Minibinder designs against a DUF507 domain-containing protein

The target was a DUF507 domain-containing protein from the Parcubacteria group.

Target sequence: MNSERTSLFLMANLASEVSRVLDSRNAGDKKFEVESLERANRIIDDVGRLPDMQSRKREIETLSRAIREPDISAEYLRSYFDSFVNRLLA

Starting minibinder: MKLTEKEFDEVLNIVLPILRERRKESGPTQNELLDIAHEELIELVDPDYIPGLMADVMVEVVKIMRE

Structure prediction before any mutation:
């Protein structure tokens, strides 16, 4: 069973795409921002279907809204992913 | 254990009014409001619940800054 490894893999990829979204926003690169958002949204959908993520469904739905919000705090959104990955590694 | 949606909402109903009041008093930054929320949550809930609650708070603070 690879569910926990799959969750860690997907969340690490999501964190990378979100970092690209945030960097693209800061640079004013709308095309790159949109492309990274599209990939991030696909990863969120995949994460939301994982068995070990069902107890976090509200959190994943909120995260989806947060990533799409252009005015979201970059500092806190990056920190959220660090915390989430650490919880999975434990 | 994860909080139920009702329990999440109960905690948010304690924290968000504090942030709205602080927003009125003098121009805090978004991150200053988020720092306040994090400090309030440390006193209210088990640390395991803080990241999920902060996700909701991040979205709500954007709305507060727009008010």
């Amino acid at each position: 069973m690879n569910s926990e490894r799959t969750s860690l893999f997907l969340m690490a990829n999501l964190a990378s795409e979100v970092s690209r979204v945030l960097d693209s926003r800061n640079a004013g690169d709308k095309k790159f921002e949109v492309e990274s958002l599209e990939r991030a949204n696909r990863i969120i959908d995949d994460v939301g279907r994982l068995p070990d993520m069902q107890s976090r469904k509200r959190e994943i739905e909120t995260l989806s809204r947060a990533i799409r919000e252009p005015d979201i705090s970059a500092e806190y959104l990056r920190s959220y992913f660090d915390s989430f990955v650490n919880r999975l590694l434990a | 254990m994860k909080l139920t949606e009702k329990e999440f909402d109960e905690v948010l109903n304690i924290v968000l009014p504090i942030l709205r009041e602080r927003r009125k008093e003098s121009g805090p930054t978004q991150n200053e409001l988020l720092d306040i929320a994090h400090e309030e949550l440390i006193e209210l809930v088990d640390p395991d619940y803080i990241p999920g609650l902060m996700a909701d708070v991040m979205v709500e603070v954007v709305k507060i800054m727009r008010e």

All structures and binding outcomes here are predictions, with no measured affinities behind them.

The first design combined K2P and L34P and came out far behind the start in the prediction. Binder Lys2, in a loop, had rested against target Ser55, and binder Leu34, in helix 2, against target Tyr76. The variant could not be placed reliably on the target. Proline lacks the backbone NH that a helix needs, so L34P was the likelier cause. The starting sequence remained the working design.

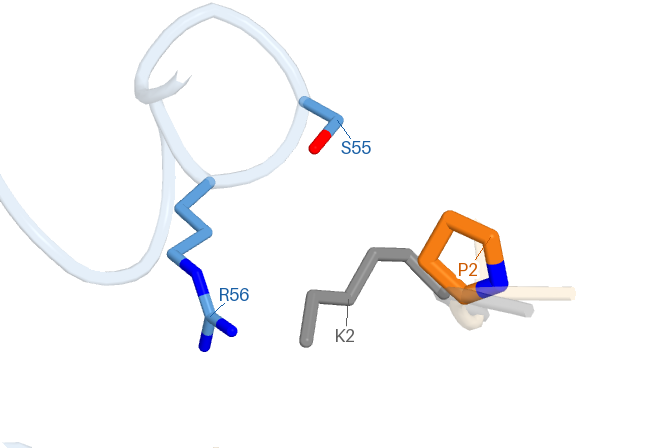
K2P near target Ser55 and Arg56, with the variant overlaid on the earlier pose (old side chain gray, new one orange, target residues blue). The close-ups each come from a single predicted structure, whose polar contacts are dashed; the discussion ignores those that don't recur across predictions.

E5Q with G52E also gave a large predicted loss, and both were dropped. Binder Glu5, in helix 1, had formed a salt bridge with target Arg58, while binder Gly52, in helix 3, had grazed target Glu59. No convincing complex emerged. Glutamine removed a complementary charge, and the new glutamate may have crowded or repelled Glu59.

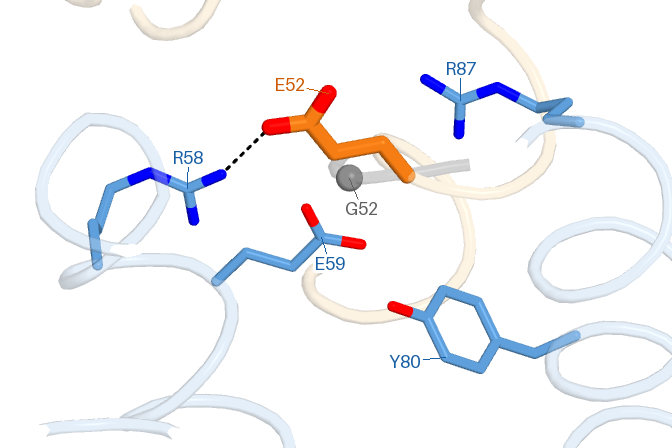
G52E with target Arg58, Glu59, Tyr80 and Arg87.

D9N, H38K and V59L together left predicted binding about the same and were not kept. In helix 1, binder Asn9 lost the link that aspartate had made to target Arg58. Binder position 38, in helix 2, had no lasting contact either way. In helix 3, Leu59 reached target Arg65 and Glu69 as well as Ala66, which valine already touched. The extra packing may have offset the lost salt bridge.

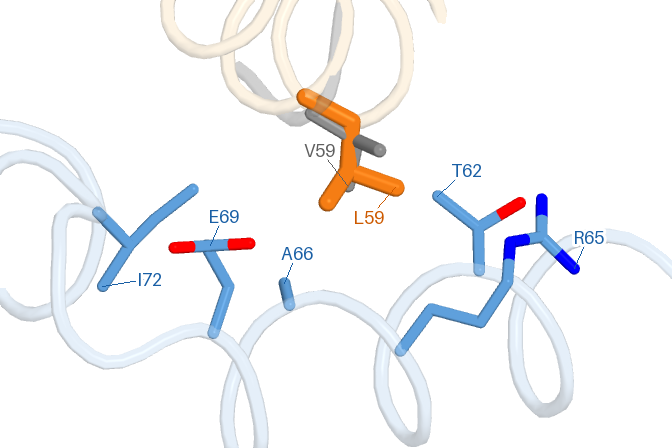
V59L with target Thr62, Arg65, Ala66, Glu69 and Ile72.

The predicted effect of A55L with D56E, both in helix 3, was positive. Binder Ala55 had reached only target Tyr80, whereas leucine also lay against target Thr62 and Leu63. Binder Glu56 kept aspartate's salt bridge to target Arg58 and hydrogen bond to Thr62, and added packing on Thr62. The longer side chains probably filled this patch better without sacrificing polar contacts. This became the working design.

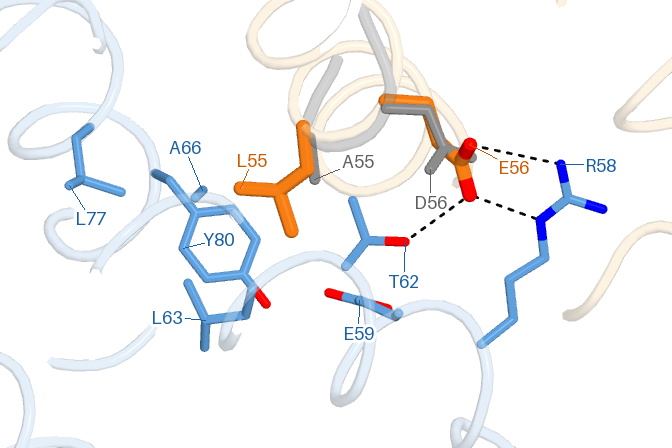
A55L and D56E among target Arg58, Thr62, Leu63 and Tyr80.

Pairing D9N with S26K made no real difference to the prediction, so the working design stood. This time binder Asn9 replaced the salt bridge with a hydrogen bond to target Arg58, and the binder's loop position 26 stayed clear of the target. The charge at position 9 seemed dispensable.

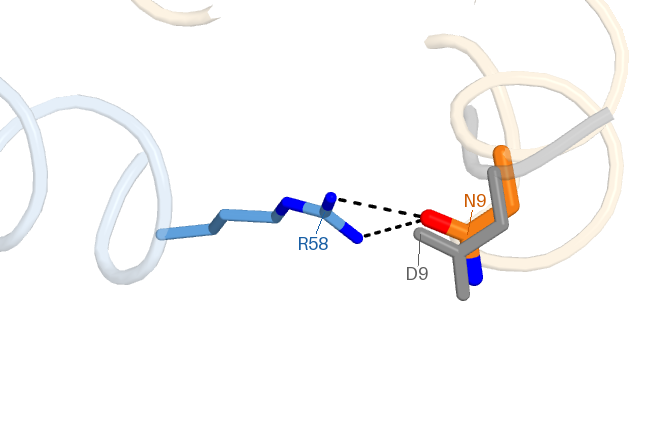
D9N beside target Arg58.

L12W with L55T made a poorer predicted binder and was set aside. Binder Leu12, in helix 1, had brushed target Arg58, but tryptophan found no stable contact. Binder Thr55 retained target Tyr80 and lost Thr62 and Leu63, as might be expected of a shorter, more polar side chain. The salt bridges from binder Glu5 and Asp9 to Arg58 also disappeared.

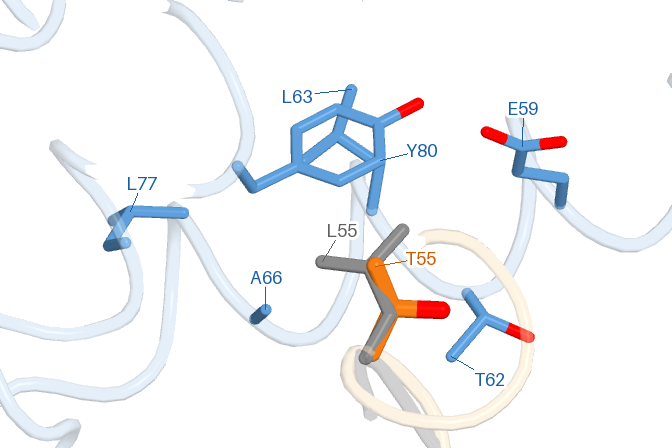
L55T with target Thr62, Leu63 and Tyr80.

L34A and L55I together were expected to hurt badly, and neither was retained. Binder Ala34 fell short of target Tyr76. Nearby, hydrogen bonds were lost from binder Asn31 to target Ser73 and Glu75, and from the binder's Asp35 backbone to Tyr76. Binder Ile55 preserved leucine's partners and added target Ala66, so a loosened helix 2 seemed the better explanation.

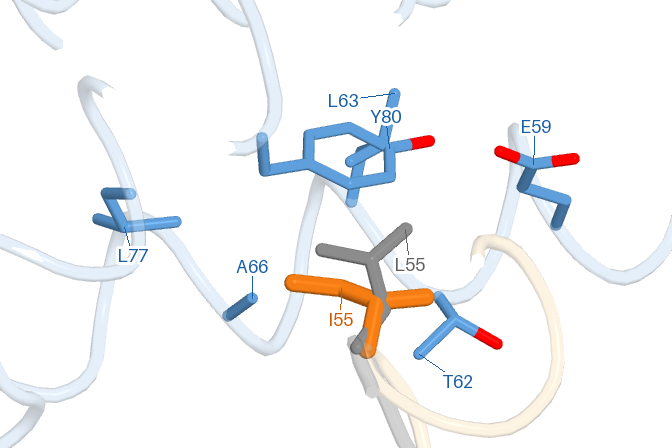
L55I with target Thr62, Leu63, Ala66 and Tyr80.

The design carrying L12W, M54L and M58Y fell far behind in the prediction and was discarded. Binder Trp12 again made no lasting contact. In helix 3, Leu54 only skimmed target Tyr76, where methionine had packed. Binder Tyr58 kept target Ile72 and Tyr76 and hydrogen-bonded to the target's Ser73 backbone, but lost target Leu77. Binder Gln30 and Asn31 both let go of Ser73. Flexible methionines may have fitted this hydrophobic surface better than a branched chain and a rigid ring.

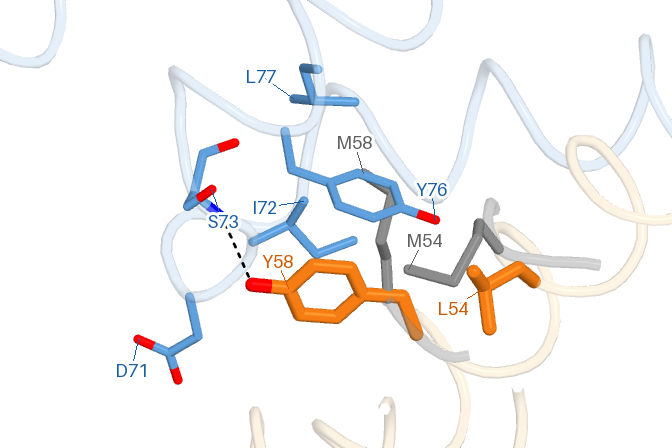
M58Y and M54L near target Ile72, Ser73, Tyr76 and Leu77.

N31H, L34I and D35W, all in helix 2, produced a large predicted loss, leaving the working design unchanged. Binder His31 traded hydrogen bonds to target Ser73 and Glu75 for packing and a hydrogen bond on target Tyr76. Binder Ile34 still met that ring, but Trp35 lost aspartate's hydrogen bonds to it, and binder Met54 no longer packed there. Disruption around Tyr76 probably outweighed small gains elsewhere.

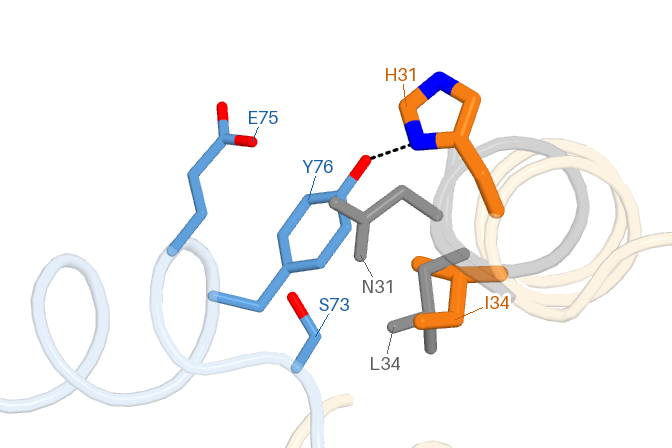
N31H and L34I with target Ser73, Glu75 and Tyr76.

With L34F, H38M and V62F, the predicted effect was strongly negative, and the set was dropped. Binder Leu34 had packed on target Tyr76, with His38 at its fringe. Binder Val62, in helix 3, had nestled against the target's loop residues Glu69, Asp71 and Ile72. The variant had no dependable binding arrangement, perhaps because the phenyl rings were too bulky for these sites.

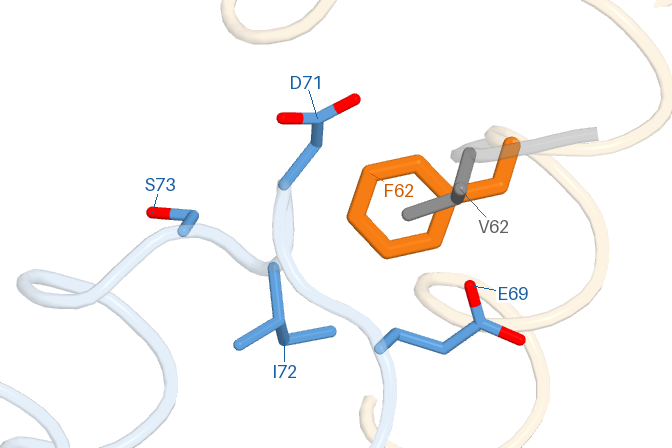
V62F with target Glu69, Asp71, Ile72 and Ser73.

E5Y, L34G and H38I came out behind in the prediction and were not carried forward. Binder Tyr5 gave up the salt bridge to target Arg58 for glancing contacts with target Ser55, Arg56 and Glu59. Binder Gly34 scarcely met target Tyr76, and binder Met58 lost target Leu77. Binder Ile38 did pack on Tyr76, possibly making up for some of the missing leucine.

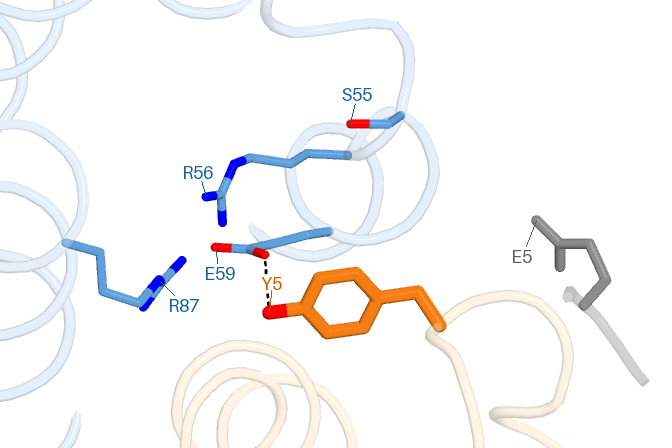
E5Y near target Ser55, Arg56 and Glu59, with the old binder overlaid on the new pose.

Combining N31P, L55A and E56I gave a much poorer predicted binder, which was rejected. No trustworthy complex was obtained. The mutations put proline into helix 2, shortened the side chain that had reached target Leu63, and removed the carboxylate that had engaged target Arg58 and Thr62. Any of these could have contributed.

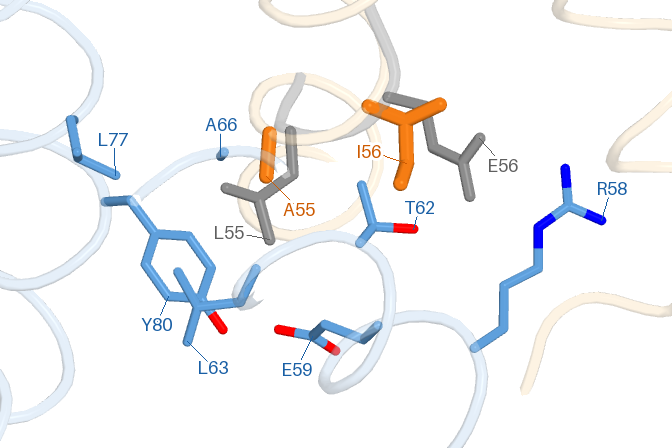
E56I and L55A near target Arg58, Thr62, Leu63 and Tyr80, with the variant overlaid on the earlier pose.

K2R with N31Q was neutral in the prediction, and the working design stayed. Binder Lys2 had only grazed target Ser55. Arginine hydrogen-bonded to its backbone and formed a salt bridge with target Glu59, but also lay against the like-charged target Arg56. Binder Gln31 kept the hydrogen bond to target Glu75 and lost the one to Ser73. Gains and losses may have cancelled.

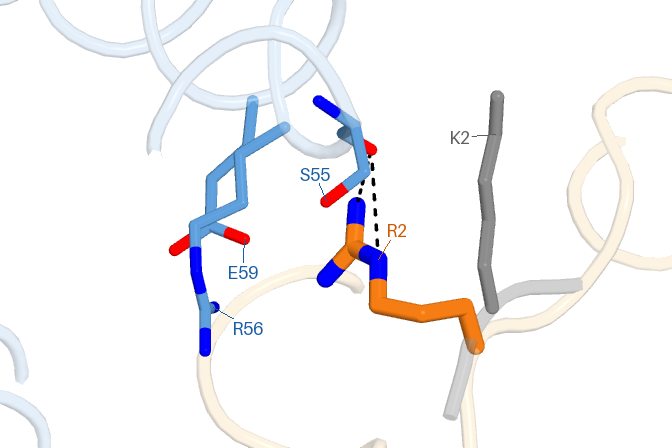
K2R with target Ser55, Arg56 and Glu59.

A predicted loss followed L55A with M58I, so neither was kept. Binder Ala55 touched target Tyr80 but no longer Thr62 or Leu63. Binder Ile58 held target Ile72 and Tyr76 without reaching Leu77. Both shorter side chains appeared to leave target leucines less well covered.

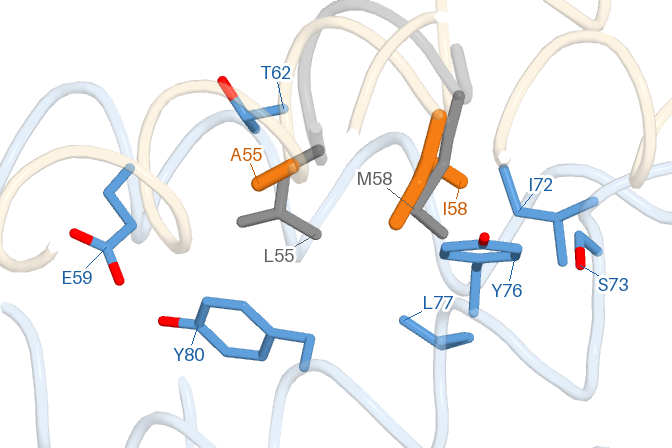
M58I and L55A with target Thr62, Ile72, Tyr76, Leu77 and Tyr80.

E5D with V59L came out ahead in the prediction and became the working design. Binder Asp5 maintained the salt bridge to target Arg58 and added a backbone hydrogen bond to it. Binder Leu59 extended the packing from target Ala66 to Arg65, Glu69 and Ile72, and binder Pro51 picked up target Ser83. Broader packing with the charge pairing intact was a plausible reason, although V59L had earlier been part of a neutral combination and was never tried alone.

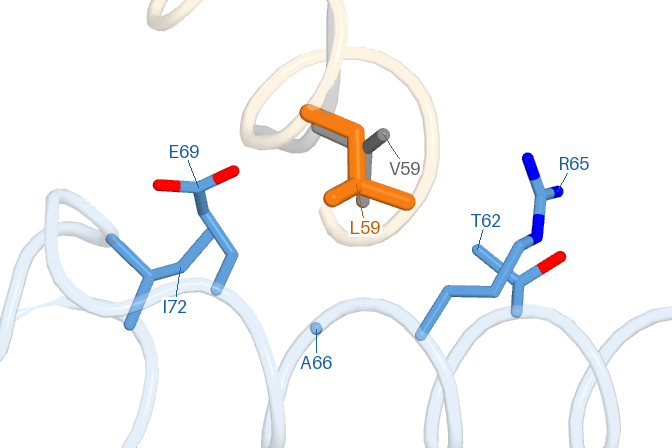
V59L with target Arg65, Ala66, Glu69 and Ile72.

Predicted binding hardly moved with K2H and N31I, which were not adopted. Binder His2 rested on target Ser55, where lysine now had no regular contact. Binder Ile31 gave up hydrogen bonds to target Ser73 and Glu75 but packed on Glu75 and Tyr76, suggesting that packing could substitute for polar contacts here.

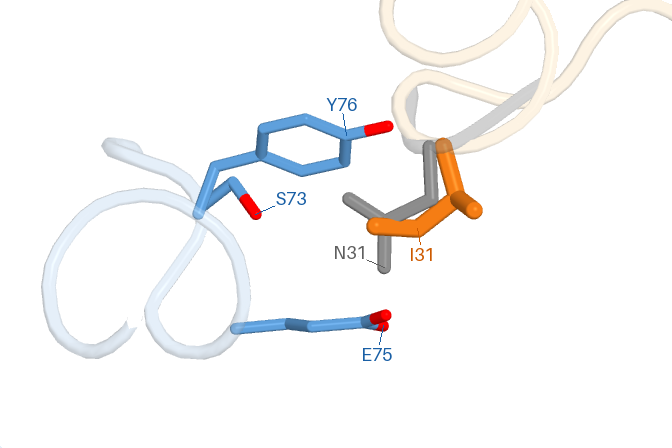
N31I with target Ser73, Glu75 and Tyr76.

K2P, P51E and L55A were together expected to hurt, and the working design was retained. Binder Pro2 touched target Ser55. In helix 3, Glu51 gained a salt bridge to target Arg87 but lost proline's contact with Ser83, while binder Ala55 again lost target Leu63. The new charge pair apparently did not make up for the reduced packing.

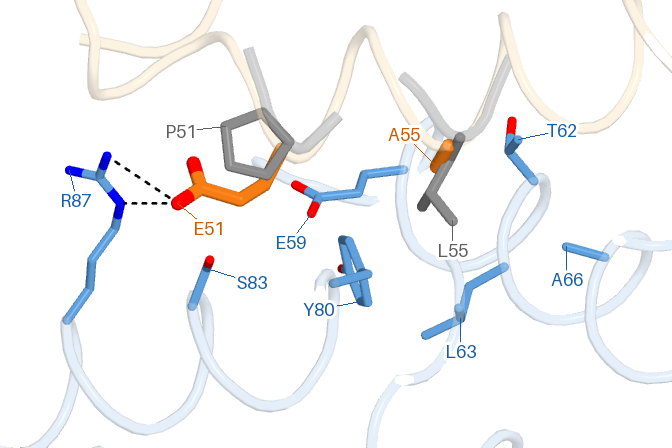
P51E and L55A with target Leu63, Tyr80, Ser83 and Arg87.

M1P, H38R and Y49D yielded a predicted gain and were kept. Binder position 1, in a loop, and position 49, in helix 3, had no persistent target contact before or after. Binder Arg38 only brushed target Tyr76, as histidine had. The contacts did not explain the gain.

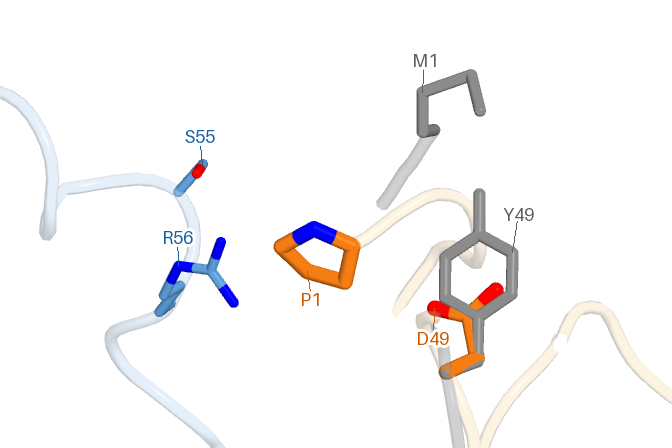
M1P and Y49D with target Ser55 and Arg56, the old binder overlaid on the new pose.

That design was the best overall and a far better predicted binder than the start, with a confidently modelled interface. It carried M1P, E5D, H38R, Y49D, A55L, D56E and V59L.

Final sequence: PKLTDKEFDEVLNIVLPILRERRKESGPTQNELLDIAREELIELVDPDDIPGLMLEVMLEVVKIMRE

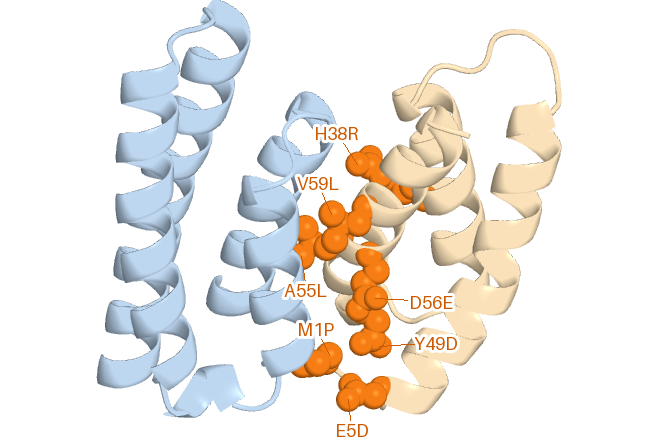
The final complex, with the target pale blue, the binder pale orange and side chains that differ from the start as orange spheres.

The predictions favored a hydrophobic face on binder helix 3: Leu55 against target Leu63 and Tyr80, Met58 against Ile72, Tyr76 and Leu77, Leu59 over Ala66, and compact Val62 at the target's loop. Binder Leu34 and Met54 flanked target Tyr76, and Pro51 covered Tyr80, Ser83 and Arg87. Around this core, they favored acidic binder residues at 5 and 56 near target Arg58, hydrogen bonds from binder Gln30 and Asp35, and binder Arg66 paired with target Glu69 and Asp71. Binder positions 2, 9 and 31 tolerated some variation.

Because mutations always came in groups, the cautions for single positions are inferences. The predictions argued against shrinking binder Leu34 or Leu55, replacing Met58, placing aromatic rings at 12, 34, 35 or 62, putting proline in helix 2, and removing the negative charge at 5 or 56.